Substitutions in a minibinder against a bacterial N-acyl homoserine lactone hydrolase

The binder covered a surface of the bacterial N-acyl homoserine lactone hydrolase built mostly from loops, where acidic side chains lay among aromatic residues and prolines. All structures and outcomes described here were computed, and none was measured experimentally.

Target sequence: MSQSAVKRLYLMQVGSMPQYQIPIVCYLLQTEDGKNILIDSGLPEIIPEEASDFQNGQDVIEQLASIGLKPDDIHIVISTHYDLDHAGRHAAFTKAHYVVQRAHHAVAASNPRFAATRPQWDQPMERIRLVDGDTELLPGLELIETSGHVPGHQSVLVRLPQTGTILLPIDAVPFGEGFTRDAQDDGSPDAAAIRASTVKLLDLAEREQIGWVIFGHDEAQWAGLNKLPEYYE

Starting 72-residue minibinder: MSLKEFYRRLTPAERRKARRLLWEVLYRPKRAYRELRALARRVGMSDEEFDYHFGGVGTFGPFFVLREILSR

Structure prediction before any mutation:
């Protein structure tokens, strides 16, 4: 009797801030038992005027279609947080359950930072699974609470049968240069929380002997990655 | 100094840089605040005025600043 496990990871670059060399990304997981799990959803279809430095590329829905998937084929949307470039298309996945940290969902209601994506993340409560801290969602798929970037941010750890264990810090550590015990951010009001989450992920990487960390906004890394329709297994 | 006057005193290249830096506060806050403060100082904004206008960007996001500087 086989357990449900993650069999594939697809990487999608769905947009960018091209003048600043920052990719905008999301991820698709496929399980052994046939579930499709999306991690974040990129930028809104229509970019607000105030955010004109973001540009859509081939968006998440177009990329899913290129491998034969429609929005209704997505069973779970893991929402790492509700920033503009992560929660921009959540509402398109009307058959999915959304998985988000309770602390983040609670803060989003009153923080203007997340108002632009509210139509995307403010879904019927019966379709929202609120989690509390570090959570094993499925065997080989773990959500790691990494507050700092926002309250209730979550990173993702994925175990693949061939590639091994992959850490996706998301915005807890957006660039590889920040994945160090020596990093300091003395200009941020949340510097202590950011630092604690960075150390938490470094400790996790050592304890689990994680061989690979994919940094979601690191253009140099993403230039060399296999992207959808390619995948890791 | 007001946010509109700050923005008005910037060159077109500096305005593009300021908008980038407002978003970069969410990813690289130390570097972004340092560079944004340097722009503010260049146009005569005091550090106290800078902290008043920009200190909330890391918590509340950049929209409140962007709306002010881009409004007609």
């Amino acid at each position: 009797m086989s357990q449900s496990a993650v069999k594939r990871l697809y990487l999608m670059q769905v947009g960018s801030m091209p003048q600043y060399q920052i990719p905008i990304v999301c991820y698709l997981l496929q399980t052994e038992d046939g579930k499709n799990i999306l991690i974040d959803s990129g930028l809104p279809e229509i970019i607000p005027e105030e955010a004109s430095d973001f540009q859509n590329g081939q968006d998440v829905i177009e990329q899913l279609a290129s491998i034969g998937l429609k929005p209704d084929d997505i069973h779970i949307v893991i929402s790492t947080h509700y920033d503009l470039d992560h929660a921009g298309r959540h509402a398109a996945f009307t058959k999915a359950h959304y998985v988000v940290q309770r602390a983040h969902h609670a803060v989003a209601a009153s923080n203007p930072r997340f108002a632009a994506t509210r139509p995307q993340w403010d879904q019927p409560m019966e379709r929202i699974r609120l989690v509390d801290g570090d959570t094993e969602l499925l065997p080989g798929l773990e959500l790691i609470e990494t507050s700092g970037h926002v309250p209730g941010h979550q990173s993702v750890l994925v175990r693949l049968p061939q590639t091994g264990t992959i850490l996706l810090p998301i915005d807890a550590v957006p660039f590889g240069e920040g994945f160090t015990r020596d990093a300091q951010d003395d200009g941020s009001p949340d510097a202590a929380a950011i630092r604690a989450s960075t150390v938490k992920l470094l400790d996790l990487a050592e304890r689990e002997q994680i061989g690979w960390v994919i940094f979601g906004h690191d253009e140099a890394q993403w230039a060399g990655l296999n992207k959808l329709p390619e995948y890791y297994e | 100094m007001s946010l509109k006057e700050f923005y008005r005193r910037l060159t077109p290249a500096e305005r593009r840089k300021a908008r980038r830096l407002l978003w970069e506060v969410l990813y690289r806050p130390k570097r972004a605040y340092r560079e944004l403060r340097a722009l503010a100082r260049r146009v005569g904004m005091s550090d106290e005025e800078f902290d008043y206008h920009f200190g909330g960007v890391g918590t509340f996001g950049p929209f409140f600043v962007l709306r002010e500087i881009l409004s007609r």

In the starting model, the binder's second helix lay against target Tyr20, Phe54, Asp85 and His149, and its third reached the loop around target Asp186. The fourth hydrogen-bonded through its backbone to target Asn111 and Arg113, while the fifth covered target Glu50.

1. R20A/F60Y was predicted to improve binding greatly over the start and became the running best. In the second helix, Ala20 kept arginine's contact with target Tyr20 and added a backbone hydrogen bond to target Asp53. In the fourth, Tyr60 met target Pro112 and Arg113 just as phenylalanine had. The smaller residue at position 20 may have allowed a closer approach, but neither substitution was tested alone.

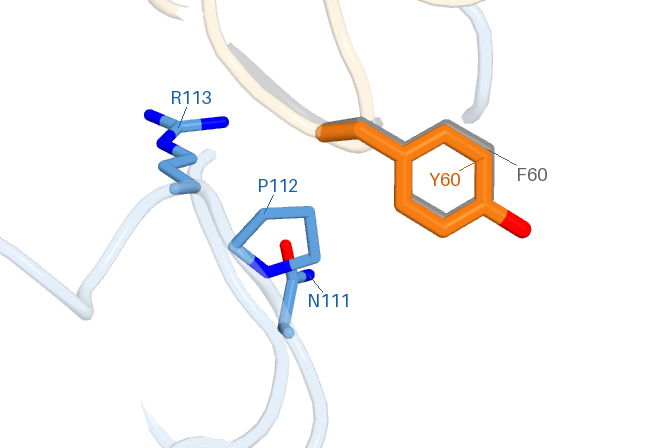
F60Y beside target Asn111, Pro112 and Arg113, with the old side chain gray, the new one orange and target residues blue. In every panel, a dashed line is a polar contact in that particular model; a bond that most other predictions lack is treated as absent in the text.

2. Y27N/G61E was strongly disfavored by the calculation relative to the running best, and the variant could not be placed reliably. Binder Tyr27 had hydrogen-bonded to target Asp85 amid target Ile22, Phe54, Phe175 and His217, a site asparagine was probably too short to fill. Replacing the binder's flexible loop residue Gly61, which had grazed target Arg113, may also have contributed.

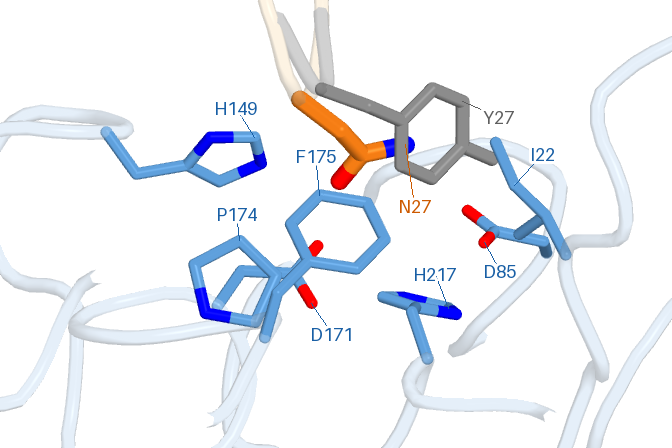
Y27N laid onto the earlier design's pose, near target Asp85, Phe175 and His217.

3. F64P was computed to be favorable and was carried forward. In the binder's fifth helix, Phe64 had made no lasting contact, whereas Pro64 rested against target Pro112. The compact ring presumably fitted this nonpolar spot better.

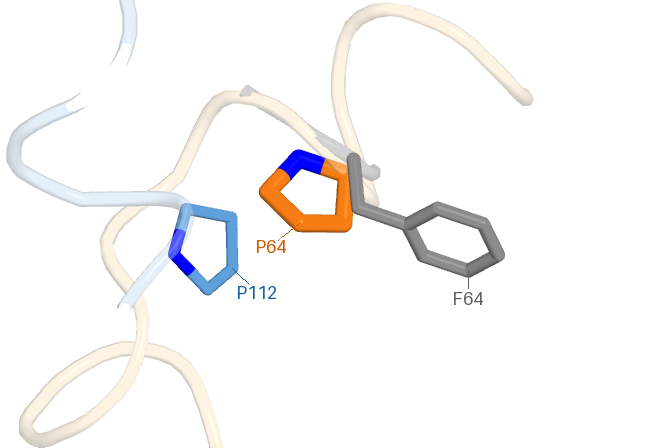
F64P beside target Pro112.

4. K4R/T59P was expected to be a much weaker binder. Position 4, in the first helix, had no steady contact with either side chain, and Pro59 retained threonine's backbone hydrogen bond to target Asn111. However, binder Tyr27 and Phe63 lost their respective contacts with target Met17 and Pro48, suggesting that proline in the fourth helix distorted the wider fit.

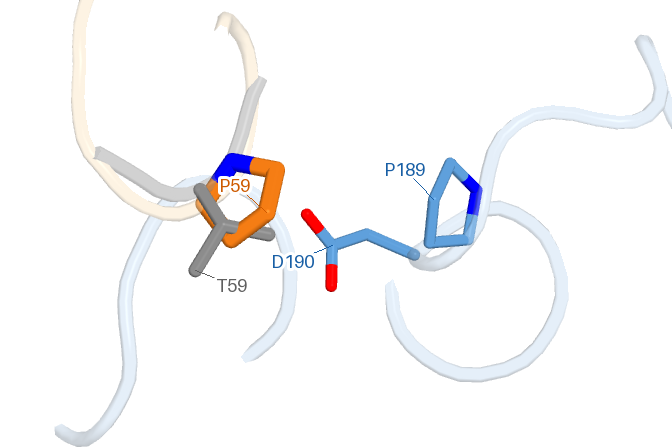
T59P with target Pro189 and Asp190.

5. E24Q/F63S was far inferior by the score, and its binding arrangement was uncertain. Binder Glu24 had touched target Tyr20, while binder Phe63 had spanned target Pro48, Glu50 and Ala116. Exchanging that broad ring for a small polar serine seemed the likelier cause, although the two effects were not separated.

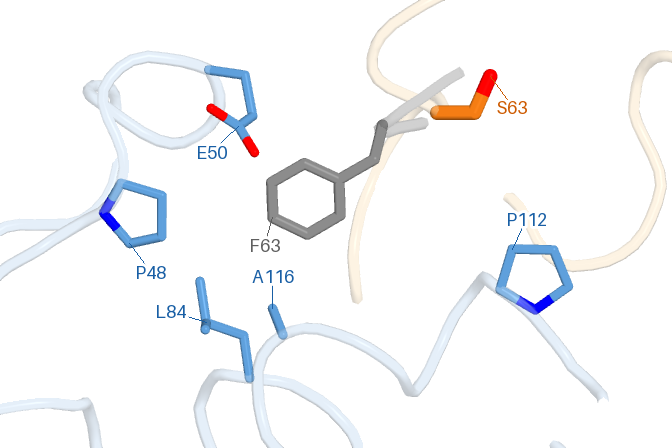
F63S with target Pro48, Glu50 and Ala116.

6. E24L/G58F was favored by the calculation and became the running best. Leu24 offered target Tyr20 a nonpolar neighbor in place of a charged one. Phe58 kept glycine's backbone hydrogen bond to target Arg113 and added packing against target His149, Ser188, Pro189 and Asp190. Binder Ala20 also settled against target Asp53. Either substitution could have supplied the gain.

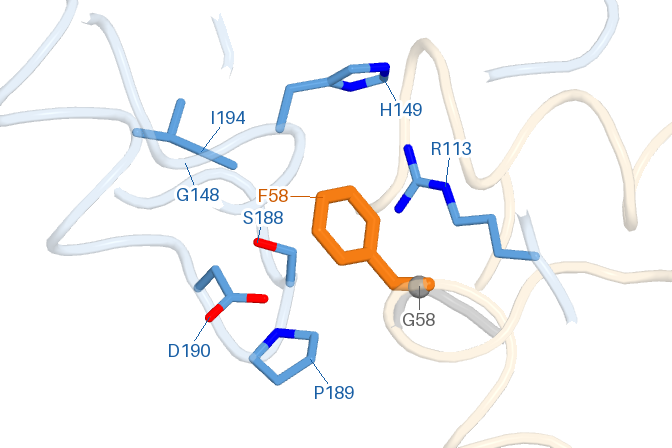
G58F among target Arg113, His149, Ser188, Pro189 and Asp190.

7. L21F left predicted binding essentially unchanged and was not retained. The larger ring in the second helix turned a glancing contact with target Tyr20 into fuller packing, perhaps offset by binder Ala20 losing its contact with target Asp53.

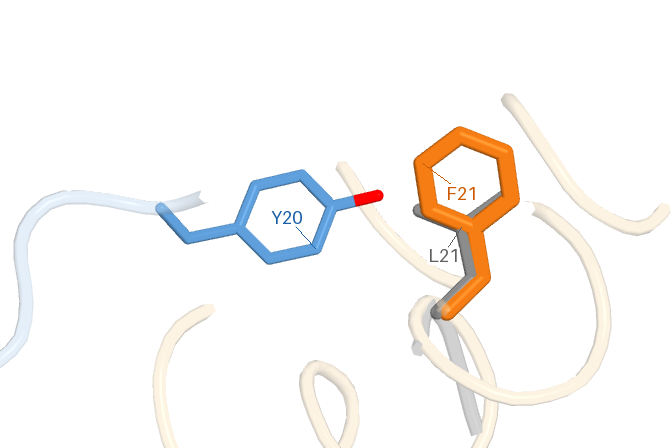
L21F beside target Tyr20.

8. F58Q was about equal to the running best by the score, so phenylalanine stayed. Gln58 preserved only the backbone bond to target Arg113 and the contact with target Asp190, and binder Pro29 and Lys30 lost interactions with the target's Asp186 loop. The ring's extensive packing therefore appeared dispensable.

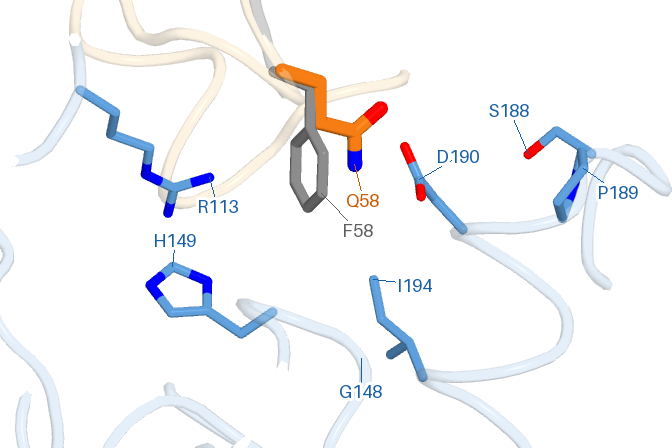
F58Q among target Arg113, His149, Ser188 and Asp190.

9. R31K was computed to be neutral and was set aside. From the third helix, both residues leaned on target Tyr20, as might be expected of two long, positively charged side chains.

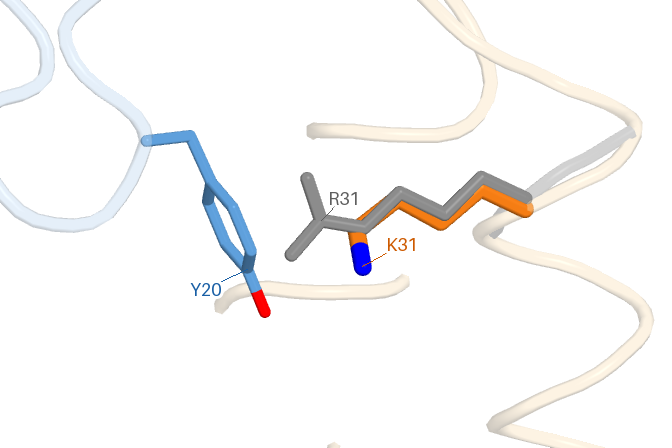
R31K beside target Tyr20.

10. R28M was neither favored nor disfavored, leaving the running best in place. In the loop after the second helix, methionine maintained arginine's packing against target Phe175 but gave up the salt bridge to target Glu177. That charge pair apparently contributed little.

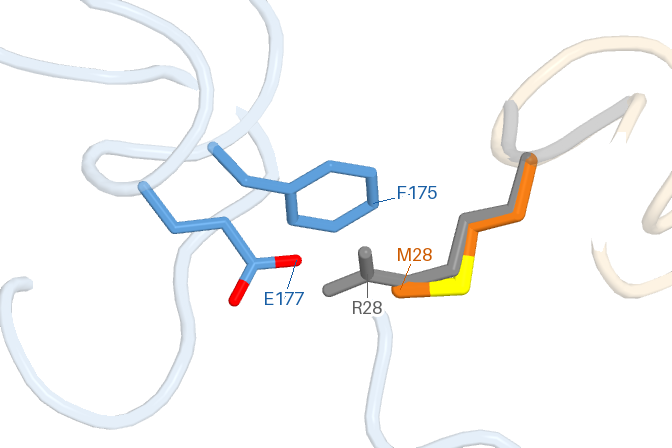
R28M with target Phe175 and Glu177.

11. G61D/L66K was predicted to impair binding severely. Asp61 brushed target Pro112 instead of Arg113, and Lys66 lost leucine's contact with target Glu50 despite their opposite charges. Binder Arg19 gained a salt bridge to target Asp53, but the losses included the backbone bond from binder Phe58 to target Arg113. A side chain at position 61 may have strained the loop, though Lys66 could have shared the responsibility.

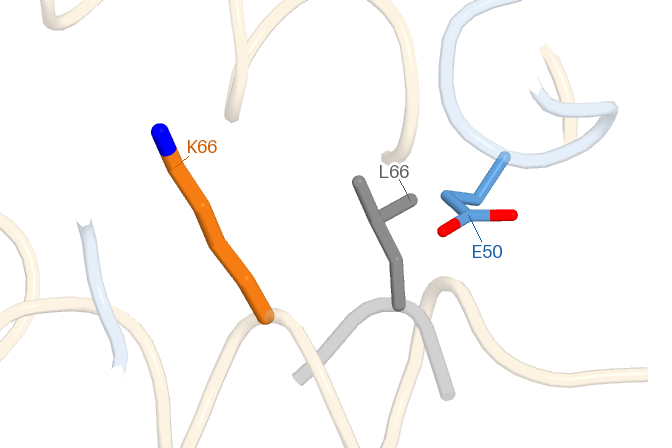
L66K beside target Glu50.

12. F63I/L66R was expected to bind about as well as the running best and was not adopted. Ile63 kept target Glu50 but lost Pro48 and Ala116. Arg66 still lay against target Glu50, now hydrogen-bonding to its backbone and forming a salt bridge with target Asp53. These polar gains may have balanced the packing lost at binder positions 20, 63 and 70.

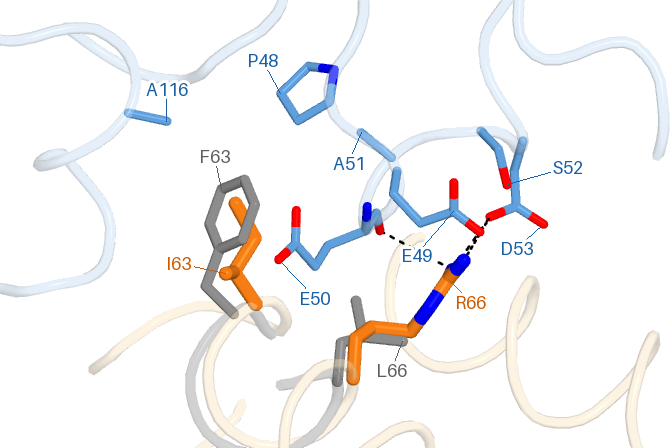
F63I/L66R with target Pro48, Glu50, Asp53 and Ala116.

13. L26W/G61Q was computed to be highly unfavorable. In the second helix, Trp26 kept leucine's interactions with target Arg113 and His149 and also reached Asp83 and Leu84, while binder Gln61 pressed against target Arg113. Yet binder Phe58 lost its backbone bond to target Arg113 and its contact with His149. Added bulk at either position plausibly displaced the fourth helix.

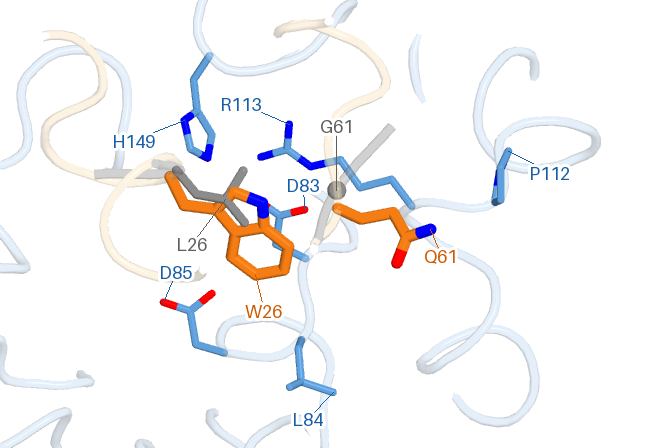
L26W/G61Q with target Asp83, Leu84, Arg113 and His149.

14. L24F/L66M made no appreciable difference to predicted binding and was not kept. Phe24 and Met66 took over the leucines' respective contacts with target Tyr20 and Glu50, although binder Tyr27 no longer touched target Met17. Both positions seemed to accept other hydrophobic residues.

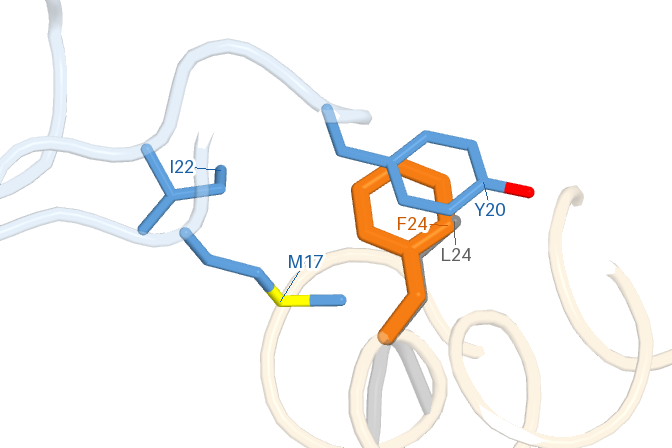
L24F with target Met17, Tyr20 and Ile22.

15. W23Y/Y60F was inferior by the score. In the second helix, Tyr23 still met target Ala51, Phe54 and Leu84 and added Met17, but lacked tryptophan's packing against target Glu50 and its hydrogen bond to that residue's backbone. Binder Phe63 also lost target Pro48. Contacts at position 60 were unchanged, which pointed to the missing indole without excluding an effect of the reversion.

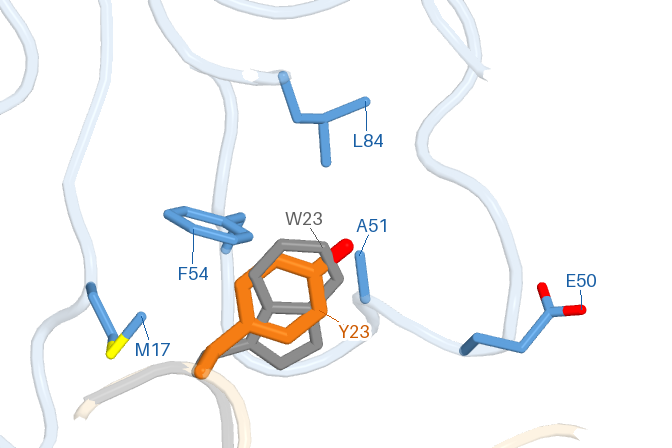
W23Y among target Met17, Glu50, Ala51, Phe54 and Leu84.

16. P29R was level with the running best in the calculation, and proline was kept. In the third helix, arginine traded packing against target Asp186 and Ser188 for a salt bridge to Asp186 and contact with Ala191. Binder Lys30 shifted its hydrogen bonding from the backbone of target Asp186 to that of Gln184. Gains and losses appeared to cancel.

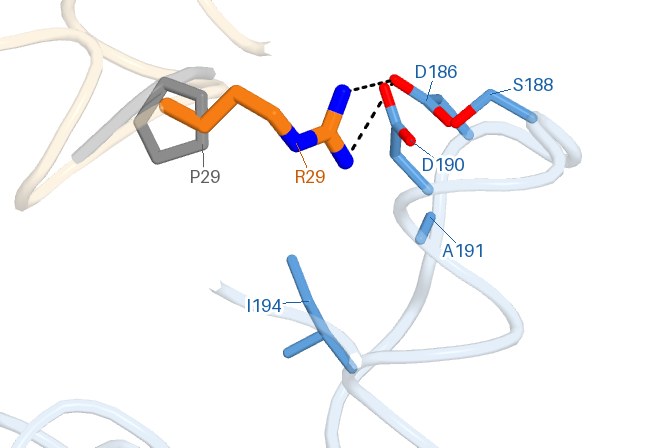
P29R with target Asp186, Ser188 and Ala191.

17. L70H was predicted neither to improve nor to impair binding and was not carried forward. Histidine lost leucine's contact with target Glu50, and binder Ala20 lost its own with target Asp53. Packing so near the binder's C-terminus was probably peripheral.

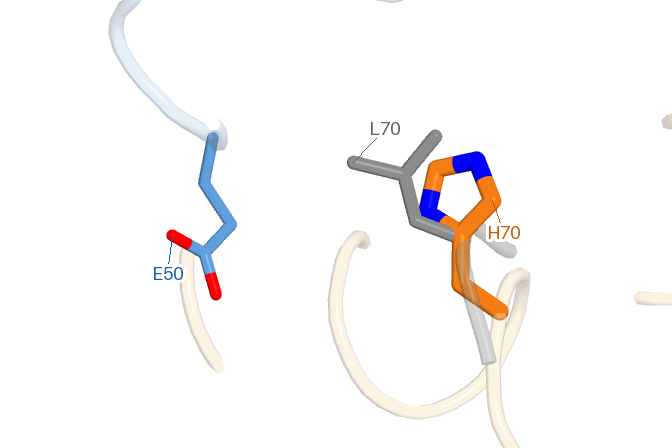
L70H beside target Glu50.

The best design overall was variant 6, which carried R20A/E24L/G58F/F60Y/F64P. Its interface was modelled with confidence, and it was expected to be a much stronger binder than the start.

Final sequence: MSLKEFYRRLTPAERRKARALLWLVLYRPKRAYRELRALARRVGMSDEEFDYHFGGVFTYGPFPVLREILSR

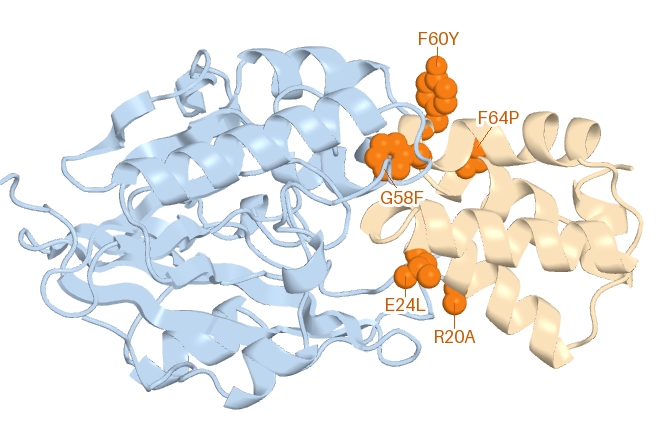
The final complex, with the target pale blue, the binder pale orange and side chains that differ from the start as orange spheres.

Taken together, the predictions favored a binder with an aromatic core: Trp23 against target Glu50 and Phe54, and Tyr27 reaching target Asp85. Backbone hydrogen bonds from binder positions 58 to 60 to target Asn111 and Arg113 formed a second anchor. Around these, the preferred binder residues were proline at 64, alanine at 20 together with tyrosine at 60, and a hydrophobic residue at 24 together with phenylalanine or glutamine at 58. Position 63 appeared to suit a sizeable nonpolar side chain, whereas positions 21, 28, 29, 31 and 70 tolerated the alternatives tried.

The calculations disfavored variants that shrank binder Trp23 or Tyr27, placed serine at 63, proline at 59, tryptophan at 26 or lysine at 66, or replaced Gly61. Each of these warnings came from paired substitutions, and the most consistent concerned Gly61, since all three variants lacking it were predicted to bind far more weakly. New contacts did not rescue variants that had lost the backbone bond from binder position 58 to target Arg113.